User: The target is a helix-turn-helix domain-containing protein from Shewanella. The binder is a nanobody, and each chain is numbered sequentially as shown.
Target: MSNQAVDPLTMYIDQHRLVTTDDILNLTGFSRSTIDRWRAKGIFPQPAFKQGGSNVWLLRDVHRWLETRISNGG
Starting binder, the first template: QVQLVESGGGLAKPGGSLRLSCVATGTSEFILLFGWYRQAPGKDRELVAEITENGRTNYADSVKGRFTISRDDAKNAVYLQMSDLKSEDTAVYYCNIEAISITGGRARNHFYWGQGTRVTVSS

Folding the sequences together gives this model.
Amino acid sequence: MSNQAVDPLTMYIDQHRLVTTDDILNLTGFSRSTIDRWRAKGIFPQPAFKQGGSNVWLLRDVHRWLETRISNGG
Amino acid sequence: QVQLVESGGGLAKPGGSLRLSCVATGTSEFILLFGWYRQAPGKDRELVAEITENGRTNYADSVKGRFTISRDDAKNAVYLQMSDLKSEDTAVYYCNIEAISITGGRARNHFYWGQGTRVTVSS
């Protein structure tokens, strides 16, 4: 049994570690125009959903996408 | 360093065909996107076709149904099959890649361009 009560949205966020476009820019250093262009071309992962008009991703999906493309030289 | 070498350009008659090739050498970077662009005299460079790492393609409206882009990952090569050529297809065609790697401890994207190959379509 959970030892604390949380509302469904808070529990969902905790379970899925969510990031916005701004979080992605800060984490990766890529520009918004780069991320937007990659999304339009189908290169970047699809957001999990929109909240208040903002795209939201699972952090794991963004990390996996990046790792599989830049870890091959390491 | 990174080199993109285009070939296959030349002279064609209207209704004819040409196949352009581009081979990327000198990079261990992951290639996110191959593209073909063209620049006609007095005009801006424009996207003709592009193909992503997972094979998704995009074409300019003016070439849809006539041109086909493809890639051969074993050779780091991209191709443009041009069919039903028209005089308005006359241009210098440039190969382009967008690649991603780690530089200076962080992920960065890079664009590389070939020198171009000329296509002339005339009666």
The structures are computed models, and whether a mutation raises, lowers or preserves binding is also a computed judgement, not a measurement. In the first round, does F to Y at position 30 in CDR1, with N to T at position 109 in CDR3, strengthen predicted binding?

Reply: No, predicted binding gets much weaker, so the template stays. In the template, the binder's F30 lies against the target's R69, and its N109 sits between the target's F30 and W38. With both mutations, the model no longer settles on a trustworthy arrangement, so the new contacts can't be read. Both changes are modest in size, and the round can't say which one does the harm.

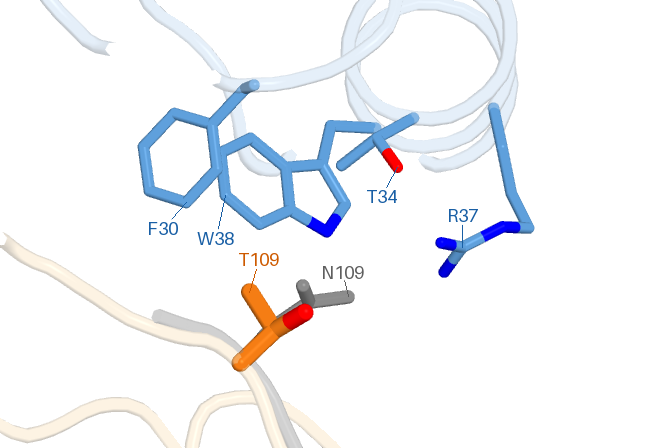
Close-up of N to T at position 109, old side chain gray and new one orange, with the target's F30, T34, R37 and W38 in blue. Dashes in these pictures mark polar contacts in a single prediction; the text counts only contacts that most of the models share.

User: Evaluate the effect of E to W at position 50 in CDR2, combined with N to I at position 109, on predicted affinity.

Reply: Affinity is predicted to decrease sharply, and neither mutation is kept. The binder's E50 forms a salt bridge with the target's K41, which an uncharged tryptophan cannot do. N109 also gives up its polar side chain for a greasy one. The predicted complex again loses its definition, and the two effects can't be separated.

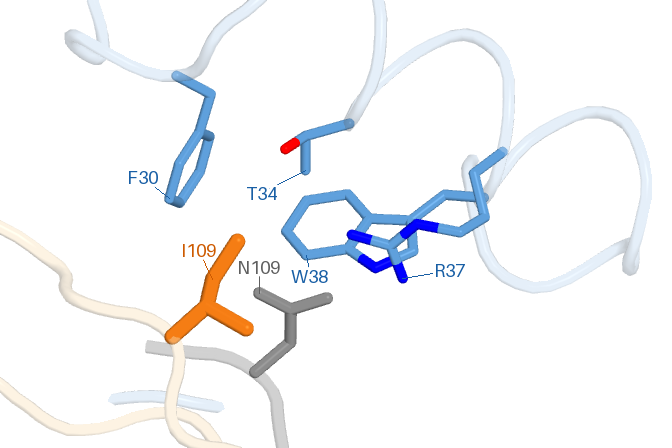
Close-up of N to I at position 109 with the target's F30, T34, R37 and W38.

User: Should I prioritize N to H at position 109 when choosing which binders to make?

Reply: No, deprioritize it; predicted binding falls, and the template is unchanged. This time position 109 is tested alone. H109 still reaches the target's F30 and W38 and adds T34, but elsewhere the binder's E50 and F111 lose their packing against K41 and R37. Perhaps the larger ring fits at a cost to its surroundings; more contact at one position is not automatically a gain.

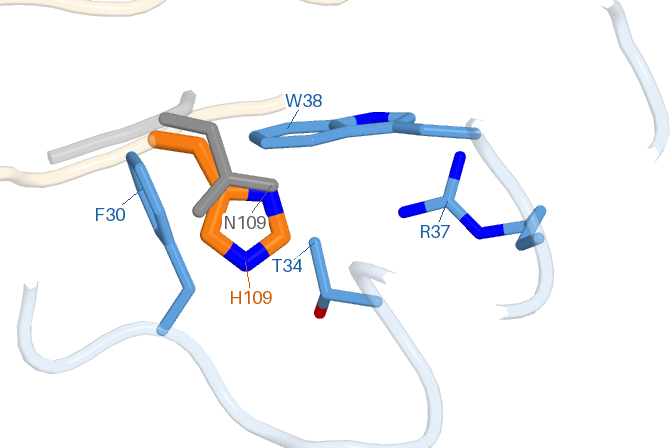
Close-up of N to H at position 109 with the target's F30, T34, R37 and W38.

User: Is the E to Y variant at position 98, in CDR3, predicted to be better, worse or the same as the template?

Reply: Much worse, so E98 stays. It forms a salt bridge with the target's R37, and it both hydrogen-bonds to and lies against W38. Tyrosine has no negative charge to offer R37, which probably matters here. The model finds no dependable placement for the variant.

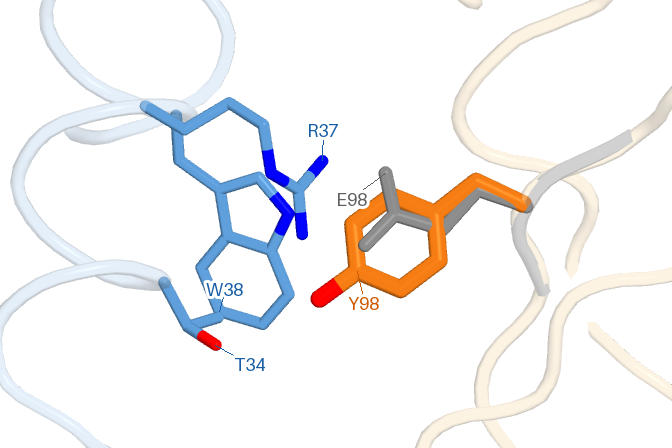
Close-up of E to Y at position 98, laid onto the earlier design's pose, with the target's T34, R37 and W38.

User: How does S to G at position 28 in CDR1 change predicted affinity?

Reply: It probably leaves it unchanged, and the template keeps S28. The serine only grazes the target's N72, and the glycine only grazes G73 and G74. With so little contact either way, there is probably little to lose.

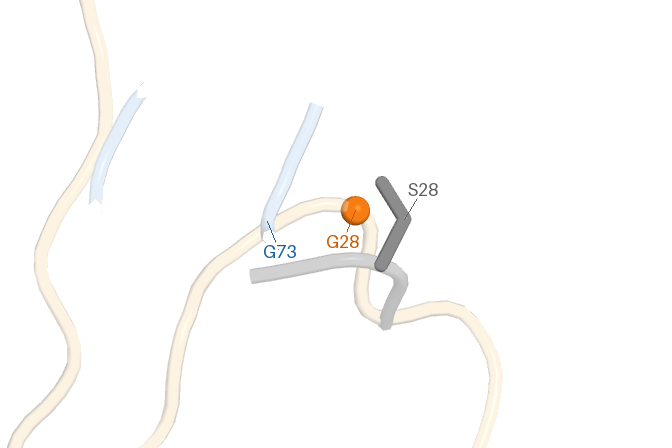
Close-up of S to G at position 28 with the target's G73.

User: Which direction does predicted binding move with S to I at position 28 plus E to T at position 98?

Reply: Sharply downward, and the template stands. Threonine, like tyrosine before it, cannot replace the charge that E98 presents to the target's R37. That is a likely contributor, but S28I came along too and its share is unknown. The predicted pose is too uncertain to show new contacts.

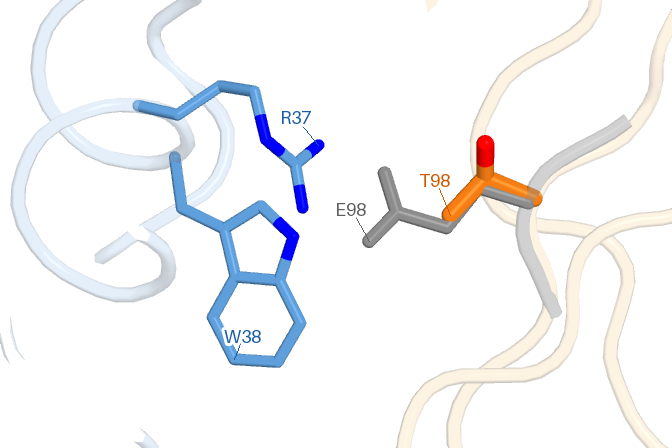
Close-up of E to T at position 98, laid onto the earlier design's pose, with the target's R37 and W38.

User: Does F to W at position 30 strengthen predicted binding?

Reply: Yes, it is predicted to strengthen binding, and W30 joins the template. The old phenylalanine rested on the target's R69; the tryptophan covers T68 as well. Its larger aromatic surface plausibly helps. There are losses: L32 leaves R69, E50 keeps its salt bridge but not its packing on K41, and F111 moves off R37. The last two losses also appeared with N109H, which fared worse, so they don't settle an outcome by themselves.

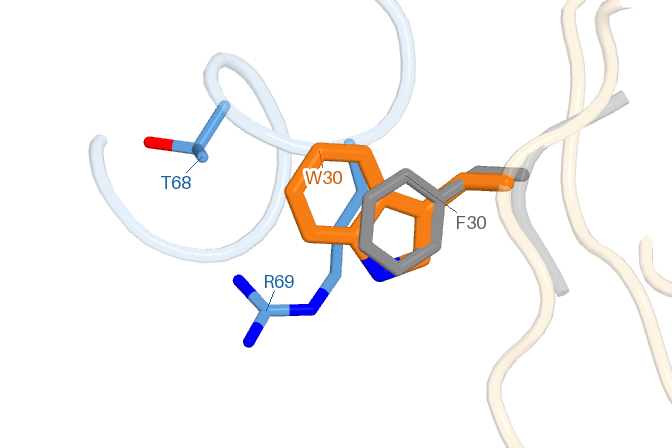
Close-up of F to W at position 30 with the target's T68 and R69.

User: Evaluate the effect of E to A at position 53 in CDR2, with I to L at position 102 in CDR3, on predicted affinity.

Reply: Affinity is predicted to drop heavily, so both original residues remain. E53 holds a salt bridge with the target's R69, and alanine has no charge with which to keep it. I102 lies against I70, and leucine is similarly greasy. Losing the charge is the more obvious suspect, but the pair was tested together and gives no reliable pose.

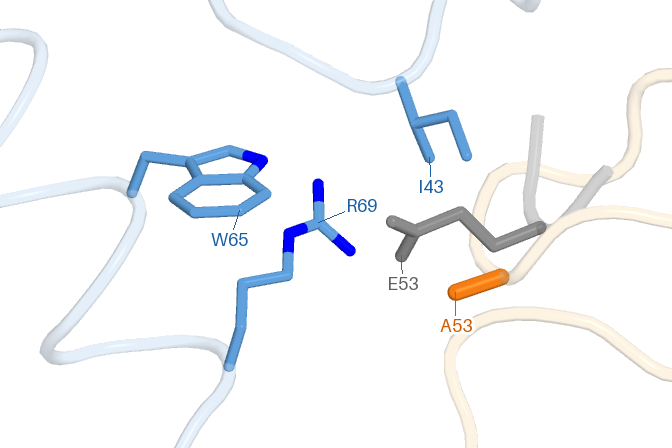
Close-up of E to A at position 53 with the target's I43, W65 and R69.

User: Should I prioritize E to Q at position 50 with I to L at position 102?

Reply: No, deprioritize the pair; predicted binding falls, and the template holds. Q50 swaps the salt bridge with the target's K41 for a hydrogen bond, while L102 still rests on I70. Loss of the charge pairing may explain the decline, though leucine's part isn't isolated.

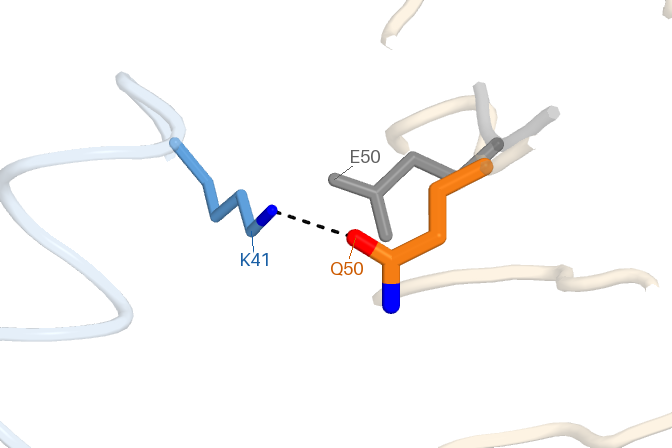
Close-up of E to Q at position 50 with the target's K41.

User: Is E to D at position 50 predicted to be better, worse or the same as the template?

Reply: About the same, so E50 is retained. The shorter aspartate still makes the salt bridge with the target's K41. Set beside the glutamine round, this suggests that the negative charge counts for more than the exact side-chain length.

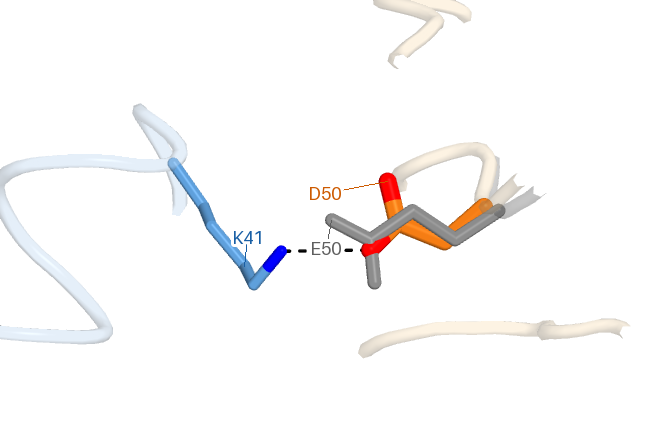
Close-up of E to D at position 50 with the target's K41.

User: How does L to G at position 32 in CDR1 change predicted affinity?

Reply: It probably lowers it by a large margin, and L32 stays. The leucine lies against the target's W38 and W65. Glycine has no side chain to fill that greasy space, a likely reason that the modelled complex loses its confident arrangement.

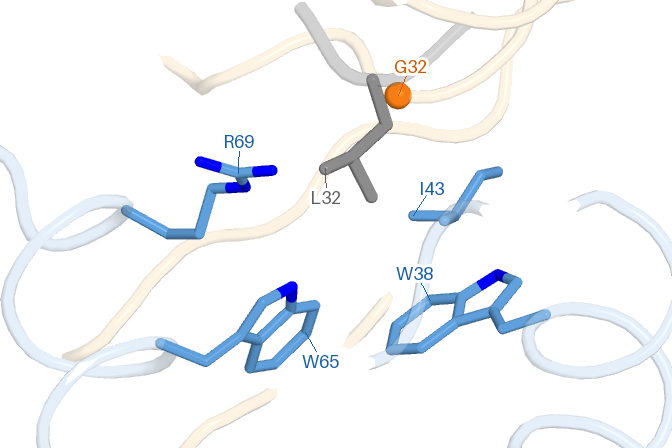
Close-up of L to G at position 32 with the target's W38, I43, W65 and R69.

User: Which direction does predicted binding move with L to R at position 33, also in CDR1?

Reply: Far downward, and the template keeps L33. That leucine rests against the target's K41. Arginine would bring a second positive charge near a lysine, so repulsion is a reasonable suspicion. No trustworthy pose emerges to confirm it.

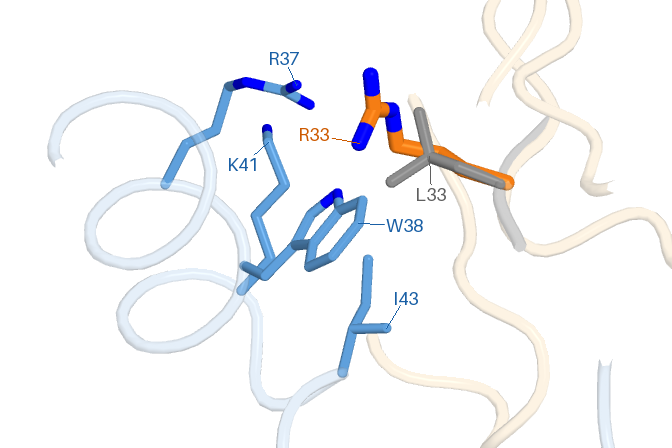
Close-up of L to R at position 33, laid onto the earlier design's pose, with the target's R37, W38, K41 and I43.

User: Does S to R at position 101 in CDR3 strengthen predicted binding?

Reply: No, predicted binding gets weaker, and S101 remains. The serine grazes the target's I70, while the arginine grazes S71. Nearby, I100 gains W38, I102 gains L66 and A107 gains T28, while L32 loses W65. The contacts don't explain the decline, since more are gained than lost.

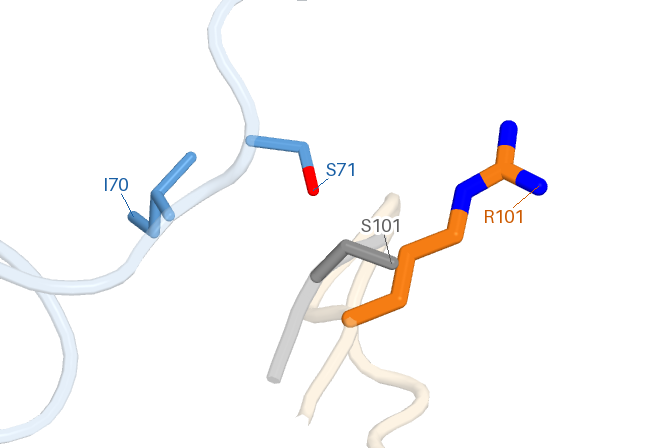
Close-up of S to R at position 101 with the target's I70 and S71.

User: Evaluate E to Y at position 98 again, now that the template carries W30.

Reply: Affinity is again predicted to decrease strongly, and E98 stays. The improved CDR1 doesn't rescue the change. E98 still has its salt bridge with the target's R37 and its contacts with W38, and uncharged tyrosine probably remains a poor substitute for the former. The variant's pose is once more unreliable.

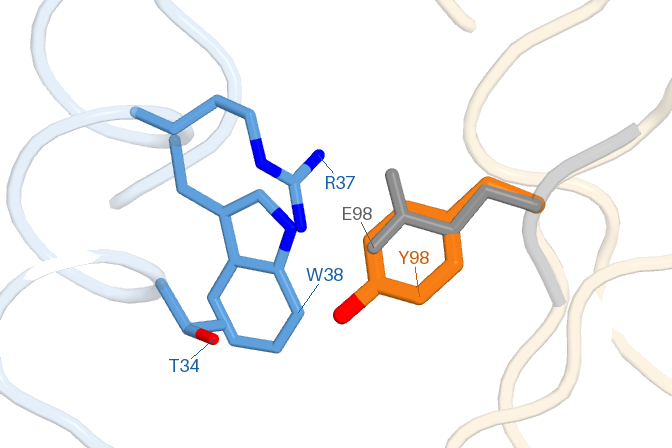
Close-up of E to Y at position 98, laid onto the earlier design's pose, with the target's T34, R37 and W38.

User: Should I prioritize R to Y at position 108 in CDR3?

Reply: Yes, prioritize it; predicted binding rises, and Y108 joins W30 in the template. The arginine only grazes the target's F30, whereas the tyrosine settles against G29. The neighbouring R106 now hydrogen-bonds to the backbone of N26 and lies on T28, and I100 reaches W38. An aromatic side chain probably suits this loop better than a charged one.

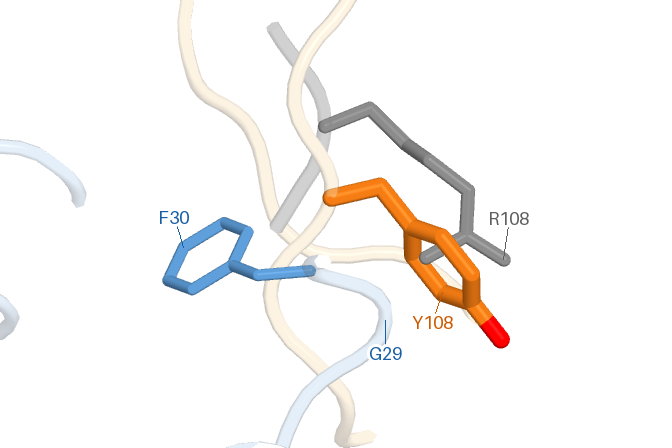
Close-up of R to Y at position 108 with the target's G29 and F30.

User: Is L to I at position 33 with S to G at position 101 predicted to be better, worse or the same as the template?

Reply: Better, so both mutations are carried forward. I33 keeps the target's K41 and adds I43, a greasy match that may help. G101 grazes I70 much as the serine did, and I100 loses W38. Since the two changes arrive together, the gain can't be assigned to either.

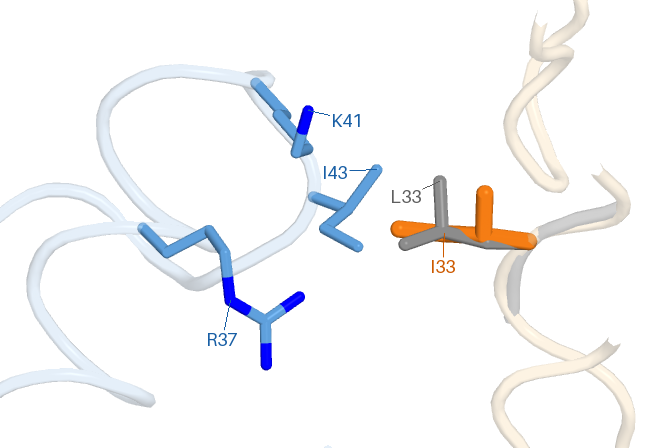
Close-up of L to I at position 33 with the target's R37, K41 and I43.

User: How does I to Y at position 100 in CDR3, plus Y to G at position 108, change predicted affinity?

Reply: It probably lowers it greatly, and the template keeps I100 and Y108. Y100 still touches the target's F30 and I70, but trades W65 for L66 and R69. G108 gives up G29 and only grazes F30. R106 loses its hydrogen bonds to the backbone of N26 and T28, and W30 exchanges T68 for N72. Removing the aromatic ring at 108 may loosen this region, but the pair leaves the blame shared.

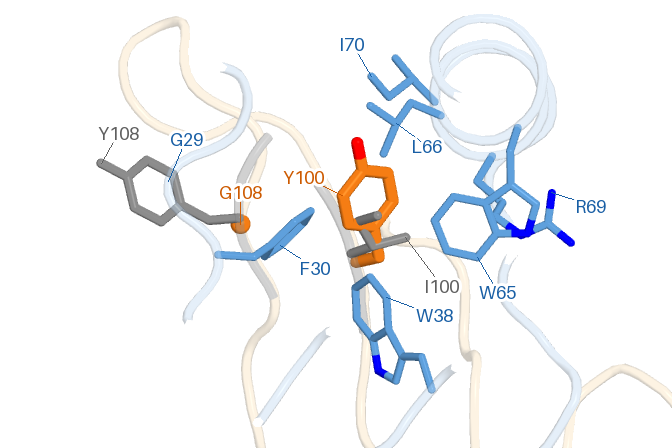
Close-up of I to Y at position 100 and Y to G at position 108 with the target's G29, F30, W38, W65, L66, R69 and I70.

User: Which direction does predicted binding move with E to D at position 98 and F to W at position 111, both in CDR3?

Reply: Downward, and neither mutation is adopted. D98 keeps the hydrogen bond to the target's W38 but loses the salt bridge with R37 and the packing on W38. Aspartate has the right charge, so its shorter reach may be the problem. W111 grazes R37 just as F111 did, and W30 loses T68. F111W's own effect remains unknown.

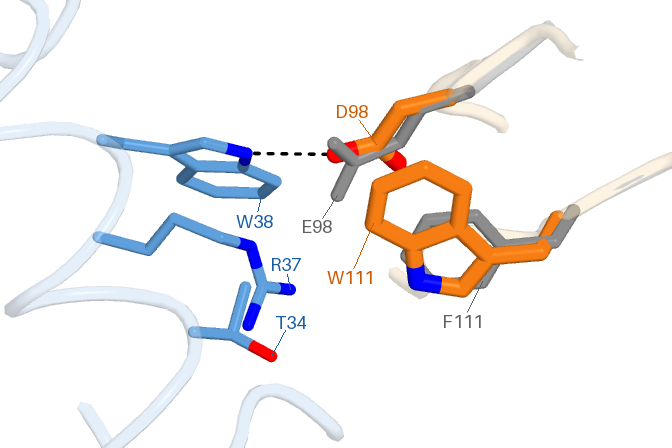
Close-up of E to D at position 98 and F to W at position 111 with the target's T34, R37 and W38.

User: Does S to Q at position 28 strengthen predicted binding?

Reply: No, predicted binding stays about the same, and S28 is kept. The serine grazes the target's G74; the longer glutamine grazes N72. As with glycine, contact is slight, which may be why the swap matters little.

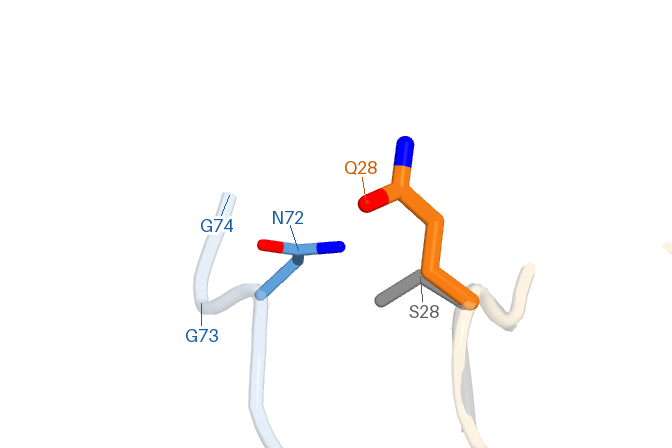
Close-up of S to Q at position 28 with the target's N72, G73 and G74.

User: Which design is the overall best, and what does this target want from a binder?

Reply: The best is the template carrying W30, I33, G101 and Y108, predicted to bind far better than the start.
Final binder: QVQLVESGGGLAKPGGSLRLSCVATGTSEWILIFGWYRQAPGKDRELVAEITENGRTNYADSVKGRFTISRDDAKNAVYLQMSDLKSEDTAVYYCNIEAIGITGGRAYNHFYWGQGTRVTVSS

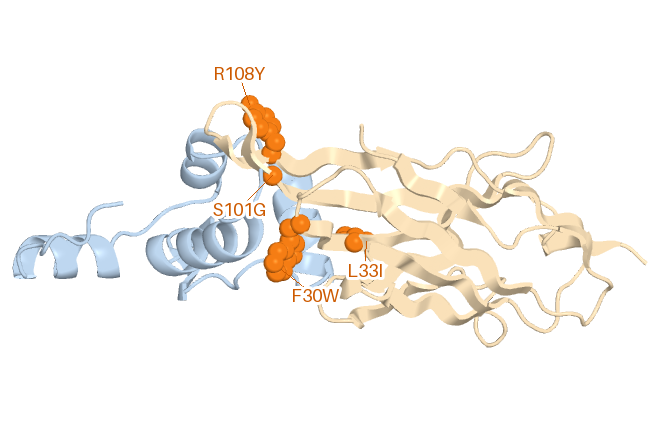
The whole final complex, target pale blue and binder pale orange, with the side chains that differ from the start as orange spheres.

User: What should I carry into the next design?

Reply: The predictions favor negative charge opposite the target's basic residues. At 98, glutamate facing R37 is preferred: tyrosine fails alone, while threonine and aspartate fail in company. At 50, either acid serves K41. E53 pairs with R69, though its only test was a paired one.

Greasy side chains suit the surface between these charges. L32 covers W38 and W65, and glycine there is best avoided. I33 meets K41 and I43, where arginine is disfavored. I100 and I102 lie against I70, with I100 also reaching F30 and W65; their replacements were tested only in pairs, so those preferences are tentative.

Around the edge, tryptophan at 30 and tyrosine at 108 are favored. N109 is worth keeping: histidine alone lowers predicted binding, and the threonine and isoleucine rounds also fell. R106, bonded to the backbone of L25, N26 and T28, looks useful but was never varied. Position 28 tolerates glycine or glutamine, so it offers little leverage. Glycine at 101 is acceptable within the winning pair, while arginine there is disfavored.